Fitting an antibody Fv to ribosomal protein uS10

A surface that mixes greasy side chains, acidic groups and exposed backbone poses a chemical problem: a binder must cover the hydrophobic parts while replacing the water it strips from the polar ones. This site on small ribosomal subunit protein uS10 from Synechocystis sp. is such a surface, formed by a helix, neighboring strands and loops. The structures and binding effects described here all come from a structure prediction model, and none has been measured in a laboratory.

Target sequence: MATLQQQKIRIRLKAFDRRLLDTSCDKIVDTANRTNAAAVGPIPLPTKRKIYCVLRSPHVDKDSREHFETRTHRRIIDIYQPSSKTIDALMKLDLPAGVDIEVKL

Starting antibody Fv: VH: QVQLVQSGAEVKKPGASVKVSCKAFGYKFTNHKLHWVRQAPGQGLEWVGWIKPGSGDTNYAQKFQGRVTMTRDTSISTAYMELSRLRSDDTAVYYCARQMQLFHAFDIWGQGTMVTVSS VL: DIQMTQSPSSVSASVGDRVTIACRASESISGGLNWYQQRPGKAPQLLIYAASYLQSGVPSRFSGSGSGTDFTLTINSLQPEDFATYYCQQDKTEPPTFGGGTKLEIK

Folding the sequences together gives this model.
């Protein structure tokens, strides 16, 4: 079965906290390198921004309106030729709650 | 070692509510999504929703929207699922299940909680 | 929602046989397919994730393959403890959805 051992797995990471995201990416890249798999990335993807406005009372002064913004930072890491040891090591990583991770095959 | 332990069986009447608990052991509770999945007697598996224990964010299957509430108490590593306005077709075993971090399979399951809804 | 269709719904086989269970998704889920074993009266247990990766502690007689829409679970040299119901589940698109199950009976 040539296709499944193949070539790469793609890990998508996203988080509101950029530092947490970058730390998690470093852990993944280090793990791949320690298990003799080649990691490419982290490759940044466009940051998703969501802006919303909150109004309060019927007589709100225009200058007192508030705008809130959330930013979702995103990265991808491609890991080439991952072995079973690579996958096992990745599963043992304890990554923080504020980072959403998914593996795309 | 790593395990999820759920509260005991419940018998309820139609119209009542039930709250099932799921306590995590052996792993950092806030680092994994927790899913709720139910199984009616003799039937397959049905996804109810998930909670992110770190943020408290939830996502519910459309079928349960408005009737289910998922919460957690991070100080005791415990998640809760409350289902209101119970009907007889809510009779099922309710499981909590941990999602893996990188892969989204459910790698650890609670033992299940039987909820019986009968007149 | 993505519909997951399992076949057969039930299979009877002898110890030592090779059994193959199929799972088909209503649209491509790439490799986002997981397999669970549920013994009578027990919670499901993960067997295979991401179509082909074996969960820790699962015997090597289990294997998974497939990508896109068509997936298989294979049990080589069936053992008495493999009597159970097997479910596939896609995790590519929310809501995660399960197949209807395949009951494996051992003669």
């Amino acid at each position: 079965m040539a296709t499944l051992q193949q070539q790469k797995i793609r890990i998508r990471l996203k988080a509101f906290d950029r530092r947490l995201l970058d730390t998690s990416c470093d852990k993944i890249v280090d793990t791949a390198n320690r298990t003799n798999a080649a990691a490419v990335g982290p490759i940044p993807l466009p940051t998703k921004r969501k802006i919303y406005c909150v109004l309060r009372s019927p007589h709100v002064d225009k200058d007192s309106r508030e705008h809130f913004e959330t930013r979702t930072h995103r990265r991808i890491i491609d890991i080439y030729q991952p072995s079973s040891k690579t996958i096992d090591a990745l599963m043992k990583l304890d990554l923080p709650a504020g980072v959403d991770i998914e593996v795309k095959l | 070692q790593v395990q999820l332990v759920q509260s005991g069986a419940e018998v309820k009447k139609p119209g009542a509510s039930v709250k099932v608990s799921c306590k995590a052991f052996g792993y950092k509770f806030t680092n994994h999504k927790l899913h709720w999945v139910r199984q009616a007697p003799g039937q397959g598996l049905e996804w109810v929703g998930w909670i992110k224990p770190g943020s408290g964010d939830t996502n519910y299957a459309q079928k349960f929207q408005g009737r289910v509430t998922m919460t957690r108490d991070t100080s005791i590593s415990t998640a809760y699922m409350e289902l209101s306005r119970l009907r007889s077709d809510d009779t099922a075993v309710y499981y909590c299940a941990r999602q893996m971090q990188l892969f989204h399979a459910f790698d650890i399951w609670g033992q299940g909680t039987m909820v019986t809804v009968s007149s | 929602d993505i519909q997951m269709t399992q076949s057969p719904s039930s299979v009877s086989a002898s110890v030592g046989d090779r059994v193959t269970i199929a799972c088909r998704a209503s649209e491509s889920i790439s490799g986002g397919l997981n397999w669970y074993q549920q013994r009578p009266g027990k919670a499901p247990q993960l067997l295979i994730y991401a179509a082909s990766y074996l969960q820790s502690g699962v015997p090597s007689r289990f294997s998974g393959s497939g990508s896109g829409t068509d997936f298989t679970l294979t049990i080589n040299s069936l053992q008495p403890e493999d009597f159970a119901t097997y479910y596939c589940q896609q995790d590519k698109t929310e809501p995660p959805t399960f197949g209807g199950g395949t009951k494996l009976e051992i003669k």

Binder residues carry H: for the heavy chain or L: for the light chain, and target residues have no prefix. Numbering is sequential along each chain. Each step mutates the incumbent, the best design so far.

At the outset, CDR-H3 lays H:M100, H:L102 and H:F103 across a hydrophobic patch made of I87, L90, M91, I101 and V103. In CDR-H1, H:N31 hydrogen bonds to D94 and to the backbone of L95 and A97, and rests against P96.

Step 1 combines H:K52H + H:L102V. The CDR-H2 lysine forms a salt bridge with D100, while the leucine nestles against L90, I101 and V103 and shares a backbone hydrogen bond with V103. Introducing the pair sharply decreases predicted affinity. The model can no longer place the binder reliably, so there are no new contacts to read. Histidine is mostly neutral and valine has less reach than leucine, so either could be responsible.

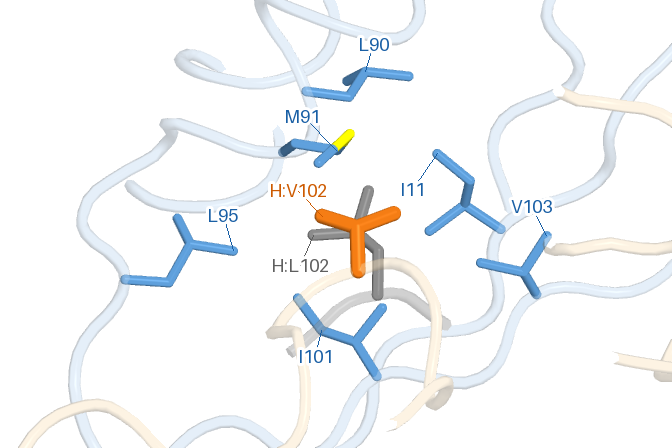
H:L102V is shown with the old side chain in gray, the new one in orange, and target residues including L90, M91, I101 and V103 in blue. These views use one predicted model apiece and draw its polar contacts as dashes; the text counts only contacts that most of the models share.

Step 2 tries H:L34M + L:P96L, in CDR-H1 and CDR-L3, where neither original residue keeps a steady contact with the target. When assessed, the binder is predicted to perform like the incumbent. The new side chains also stay out of contact. Elsewhere, H:N31 loses several interactions, while H:K28 gains a salt bridge to D94 and H:Q101 reaches L93 and I101, changes that may cancel out. The pair is not kept.

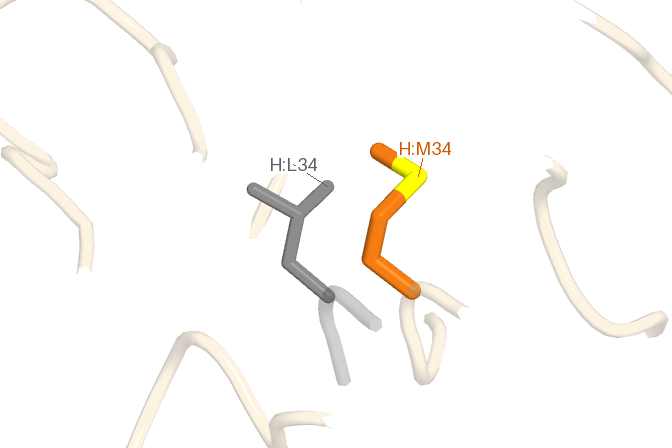
H:L34M is shown with no target residue close enough to draw.

Step 3 makes H:K28S + H:H104D. The CDR-H1 lysine only grazes D94, whereas the CDR-H3 histidine hydrogen bonds to the I101 backbone and lies against E102. For this variant, predicted affinity falls steeply, and no dependable binding geometry emerges. Repulsion between the new aspartate and E102 is a plausible cause, although its effect cannot be separated from that of the serine.

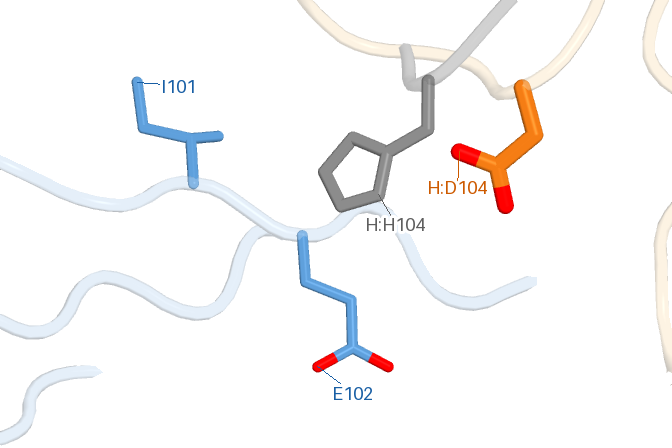
H:H104D is shown beside target I101 and E102.

Step 4 is L:G31W, at a CDR-L1 glycine that brushes L105, the target's last residue. Introducing tryptophan greatly decreases computed affinity. The complex becomes too uncertain to interpret. The broad double ring may be hard to accommodate here, though that need not hold for other side chains.

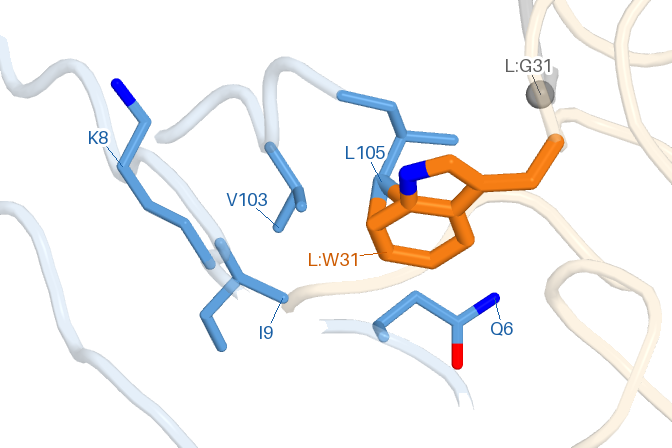
L:G31W is shown among target Q6, K8, I9, V103 and L105.

Step 5 tests H:Q101Y in CDR-H3, where glutamine leans on L95 and hydrogen bonds to its backbone. The modelled binder performs about as well as the incumbent, which stays. Tyrosine contacts M91 instead, and the binder shifts: the light chain gains contacts with Q6, I9 and L105 as H:N31 lets go of D94, L95 and P96. This looks like an even trade between two sides of the interface.

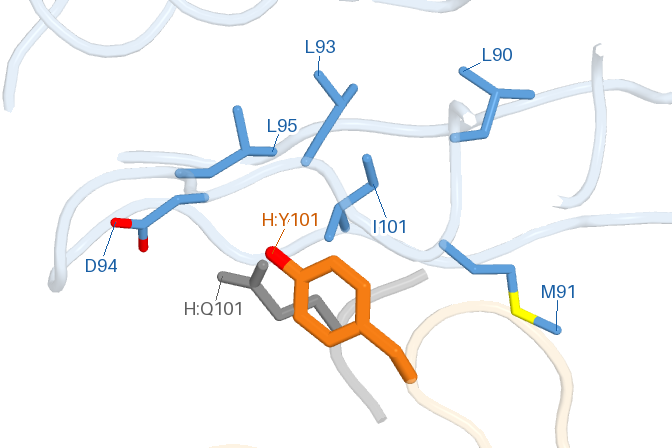
H:Q101Y is shown with target residues including M91, D94 and L95.

Step 6 makes L:S52F, at a CDR-L2 serine in faint contact with target L4. For this variant, predicted affinity rises slightly. The phenylalanine settles against Q6, probably burying a little more surface at the rim of the site. L:S52F is carried forward in the new incumbent.

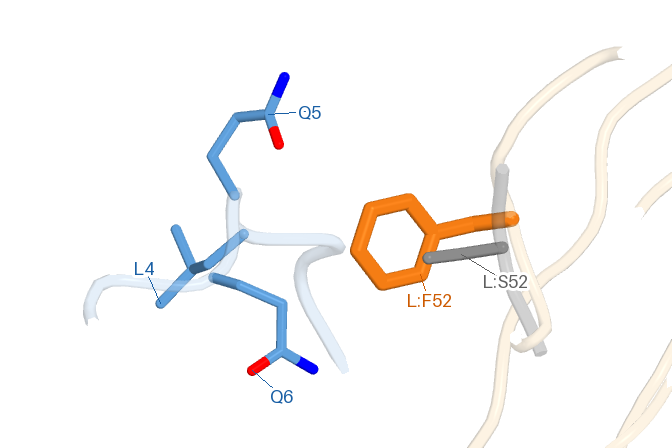
L:S52F is shown near target L4, Q5 and Q6.

Step 7 returns to the glycine that skims L105, with L:G31Y. Introducing tyrosine leaves predicted affinity essentially unchanged. It hydrogen bonds to Q6 and lies against Q6 and L105, and L:F52 reaches A2 and L4, but H:L102 loses contact with M91 and I101. Gains at the rim seem to be offset at the center. A large ring can evidently fit here in the model, but the mutation is not kept.

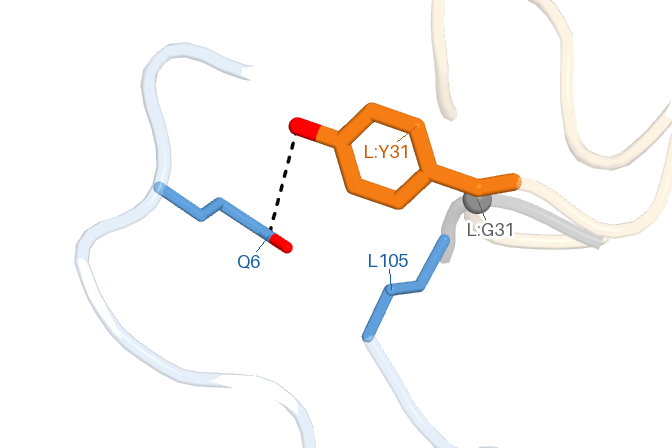
L:G31Y is shown with target Q6 and L105.

Step 8 tries H:H104K, replacing the histidine that bonds to the I101 backbone and touches E102. When assessed, the binder is predicted to underperform the incumbent. Lysine still lies along E102, but it forms no salt bridge and the backbone hydrogen bond is gone. In this setting, a positive charge near an acid apparently does not repay the lost bond.

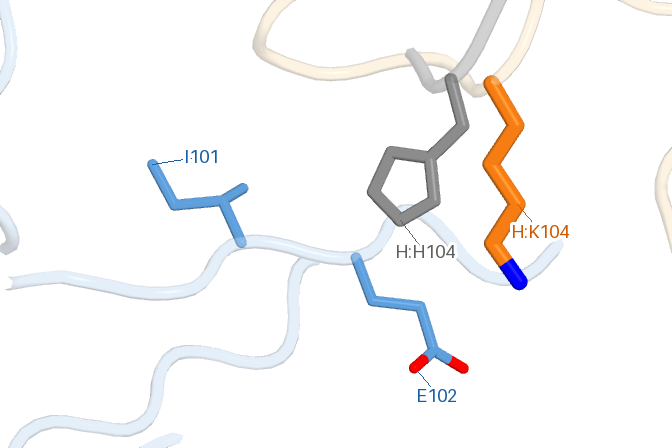
H:H104K is shown next to target I101 and E102.

Step 9 is L:A50L, at a CDR-L2 alanine that sits against L105. For this variant, computed affinity falls far below the incumbent's. The model finds no trustworthy arrangement of the complex. Since a methyl group already reaches the target, leucine probably needs more room than is available.

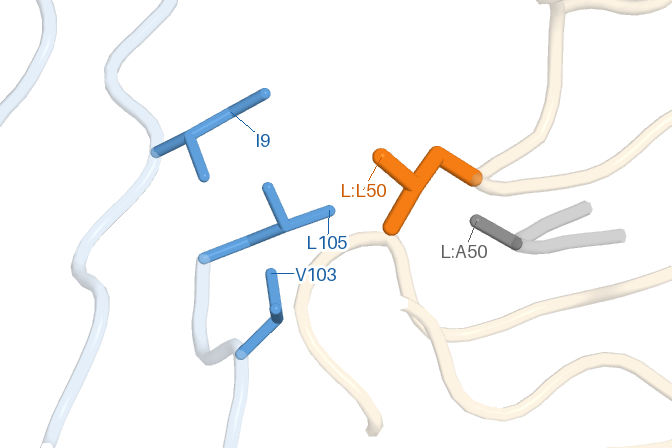
L:A50L is shown with target I9, V103 and L105.

Step 10 makes H:K28T, at a lysine that in the current incumbent forms a salt bridge with D94. Introducing threonine increases predicted affinity. A hydrogen bond to D94 replaces the salt bridge. Exposed ion pairs often contribute little, and a short side chain loses less freedom on binding than lysine does, which may explain the gain. H:K28T joins L:S52F in the incumbent.

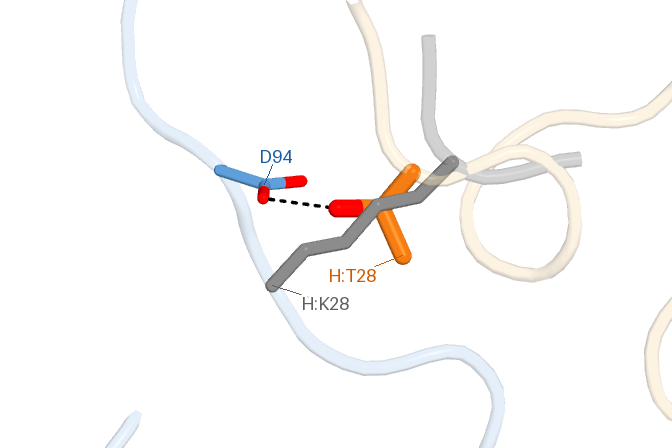
H:K28T is shown beside target D94.

Step 11 pairs H:K52R + L:A51M. The lysine bridges to D100, and the CDR-L2 alanine has no lasting target contact. In the prediction, this binder underperforms the incumbent. Arginine keeps the salt bridge and methionine just reaches Q5. Meanwhile, H:L102 loses M91, and L:K92 comes close to the like-charged K104. Those indirect changes could account for the decline, but neither mutation can be singled out.

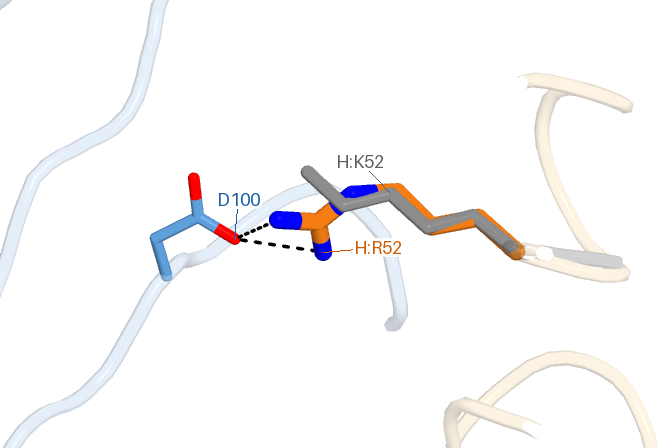
H:K52R is shown with target D100.

Step 12 tests L:Y53L, at a CDR-L2 tyrosine resting on I87 in the target helix. For this variant, predicted affinity probably falls, though the result is uncertain. Leucine makes only glancing contact with L4, I87 and L105. The framework residue L:Y49 loses I87 and M91, and H:L102 loses M91, suggesting that the aromatic ring helps seat nearby residues on the helix. The tyrosine stays.

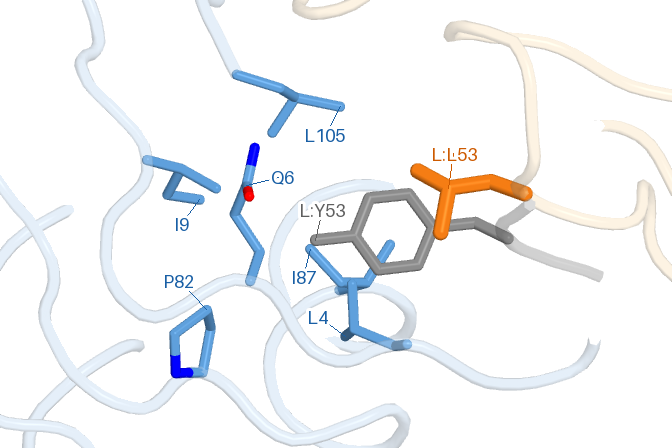
L:Y53L is shown with target residues including L4, I87 and L105.

Step 13 combines H:H104N + L:G31N, changing the histidine at I101 and E102 and the glycine at the edge of L105. Introducing the two asparagines strongly decreases expected affinity. No reliable complex remains to explain why. Asparagine may be too short to reproduce the histidine's interactions, but the pair leaves the cause open.

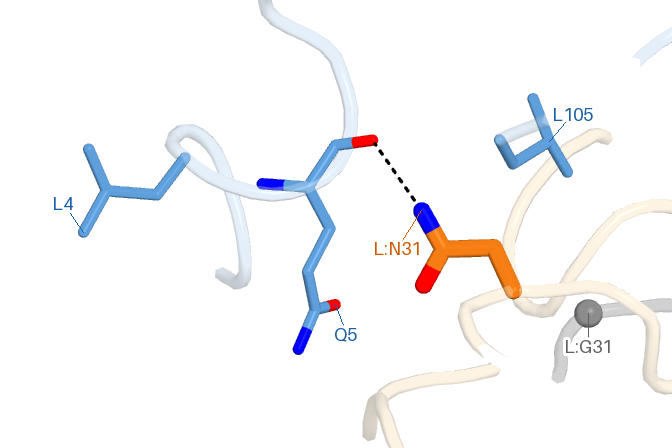
L:G31N is shown near target L4, Q5 and L105.

Step 14 tries L:Y53I, again replacing the tyrosine that covers I87. When assessed, the binder is predicted to underperform the incumbent. Isoleucine contacts L4 instead, L:Y49 loses I87, H:H104 leaves E102, and the backbone bond between H:L102 and V103 disappears. Together with the leucine result, this suggests that hydrophobicity alone cannot replace the reach and flat face of tyrosine.

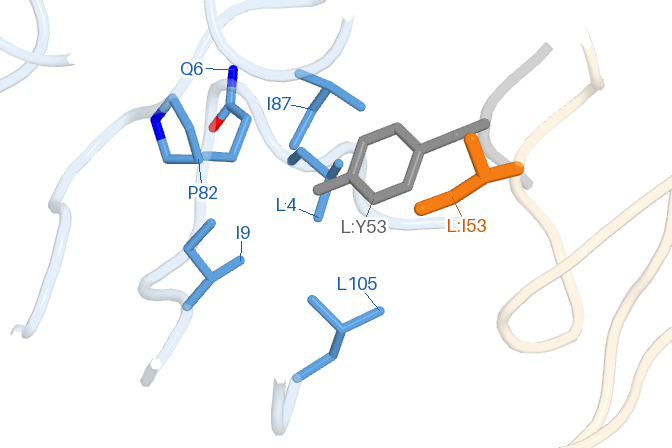
L:Y53I is shown with target residues including L4, I9 and I87.

Step 15 makes H:T30I + L:G32S. The CDR-H1 threonine lightly touches A97, and the CDR-L1 glycine has no consistent contact. For this variant, predicted affinity rises. Isoleucine still only grazes A97, and serine just brushes L105, so the contacts do not explain the gain. A subtle effect on loop shape is possible, with neither mutation separately credited. Both enter the incumbent.

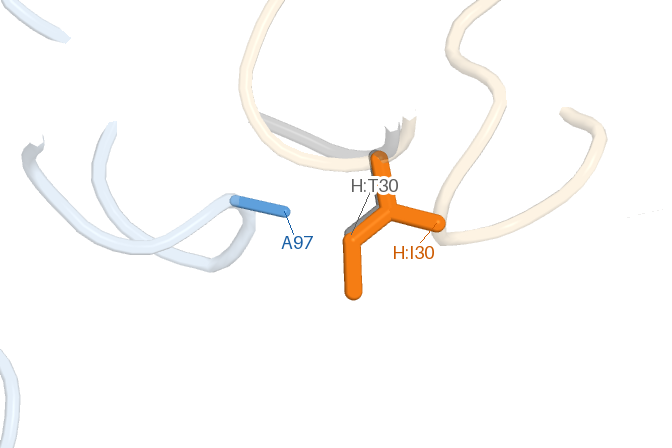
H:T30I is shown beside target A97.

Step 16 pairs L:G31I + L:A50F, at two small residues that now make only slight contact with L105. Introducing them greatly decreases modelled affinity. Both new side chains press against L105, and the phenylalanine also meets V103 and K104. However, H:T28 loses its bond to D94, and H:L102 loses both M91 and its backbone bond to V103. The added bulk may lever the heavy chain out of place, which would be consistent with the L:A50L result.

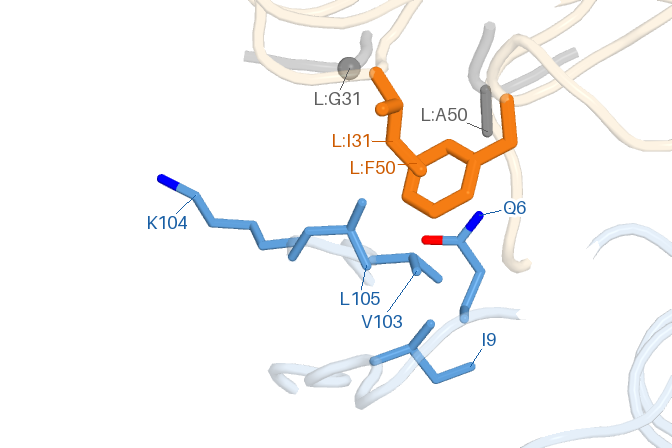
L:G31I + L:A50F is shown with target Q6, I9, V103, K104 and L105.

Step 17 combines H:H104K + L:G31N, replacing the histidine that engages I101 and E102 and the glycine that skims L105. When assessed, the binder is predicted to perform like the incumbent. Lysine has no stable contact, while asparagine lies against L105. The D100 salt bridge and V103 backbone bond are lost, but CDR-H3 gains contacts with D94, V103 and L105. This rearrangement may compensate, and it warns that a mutation judged alone, as H:H104K is in step 8, can fare differently with a partner and a changed background. The pair is not kept.

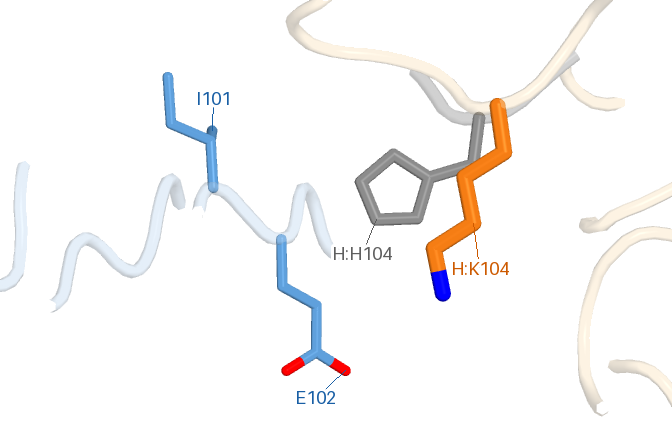
H:H104K is shown with target I101 and E102.

The best design overall is the incumbent from step 15, carrying H:K28T + H:T30I + L:G32S + L:S52F. It is predicted to bind far better than the starting Fv, with moderate confidence in the modelled interface.

Final sequence: VH: QVQLVQSGAEVKKPGASVKVSCKAFGYTFINHKLHWVRQAPGQGLEWVGWIKPGSGDTNYAQKFQGRVTMTRDTSISTAYMELSRLRSDDTAVYYCARQMQLFHAFDIWGQGTMVTVSS VL: DIQMTQSPSSVSASVGDRVTIACRASESISGSLNWYQQRPGKAPQLLIYAAFYLQSGVPSRFSGSGSGTDFTLTINSLQPEDFATYYCQQDKTEPPTFGGGTKLEIK

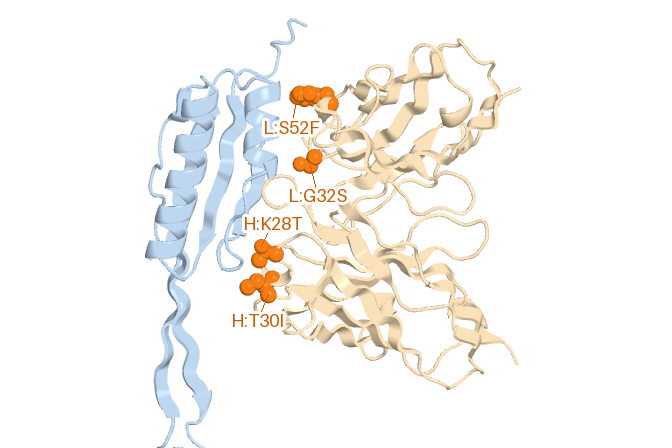
The whole final complex is shown with the target in pale blue, the binder in pale orange, and the side chains that differ from the start as orange spheres.

The predictions favor a binder that covers this target's hydrophobic patch and satisfies the backbone beside it. H:M100, H:L102 and H:F103 supply nonpolar side chains around L90, M91, I101 and V103, and the H:L102 backbone pairs with V103. Polar H:N31, H:Q101 and H:H104 bond to the backbone at L95, A97 and I101, although tyrosine is tolerated at H:101. For the acids, the favored partners are a positive H:K52 at D100 and short, neutral hydrogen bonders, H:T28 and H:N31, at D94. The light chain contributes aromatic rings, with L:Y49 and L:Y53 on the helix and L:F52 adding a little at Q6. H:I30 and L:S32 are favored as a pair, for reasons the contacts leave unclear.

The predictions argue against enlarging L:A50, placing tryptophan at L:31, or swapping L:Y53 for a branched aliphatic residue, and no tested replacement improves on histidine at H:104. Above all, they give no reward for extra contacts at the rim when these cost CDR-H3 its hold on the center of the site.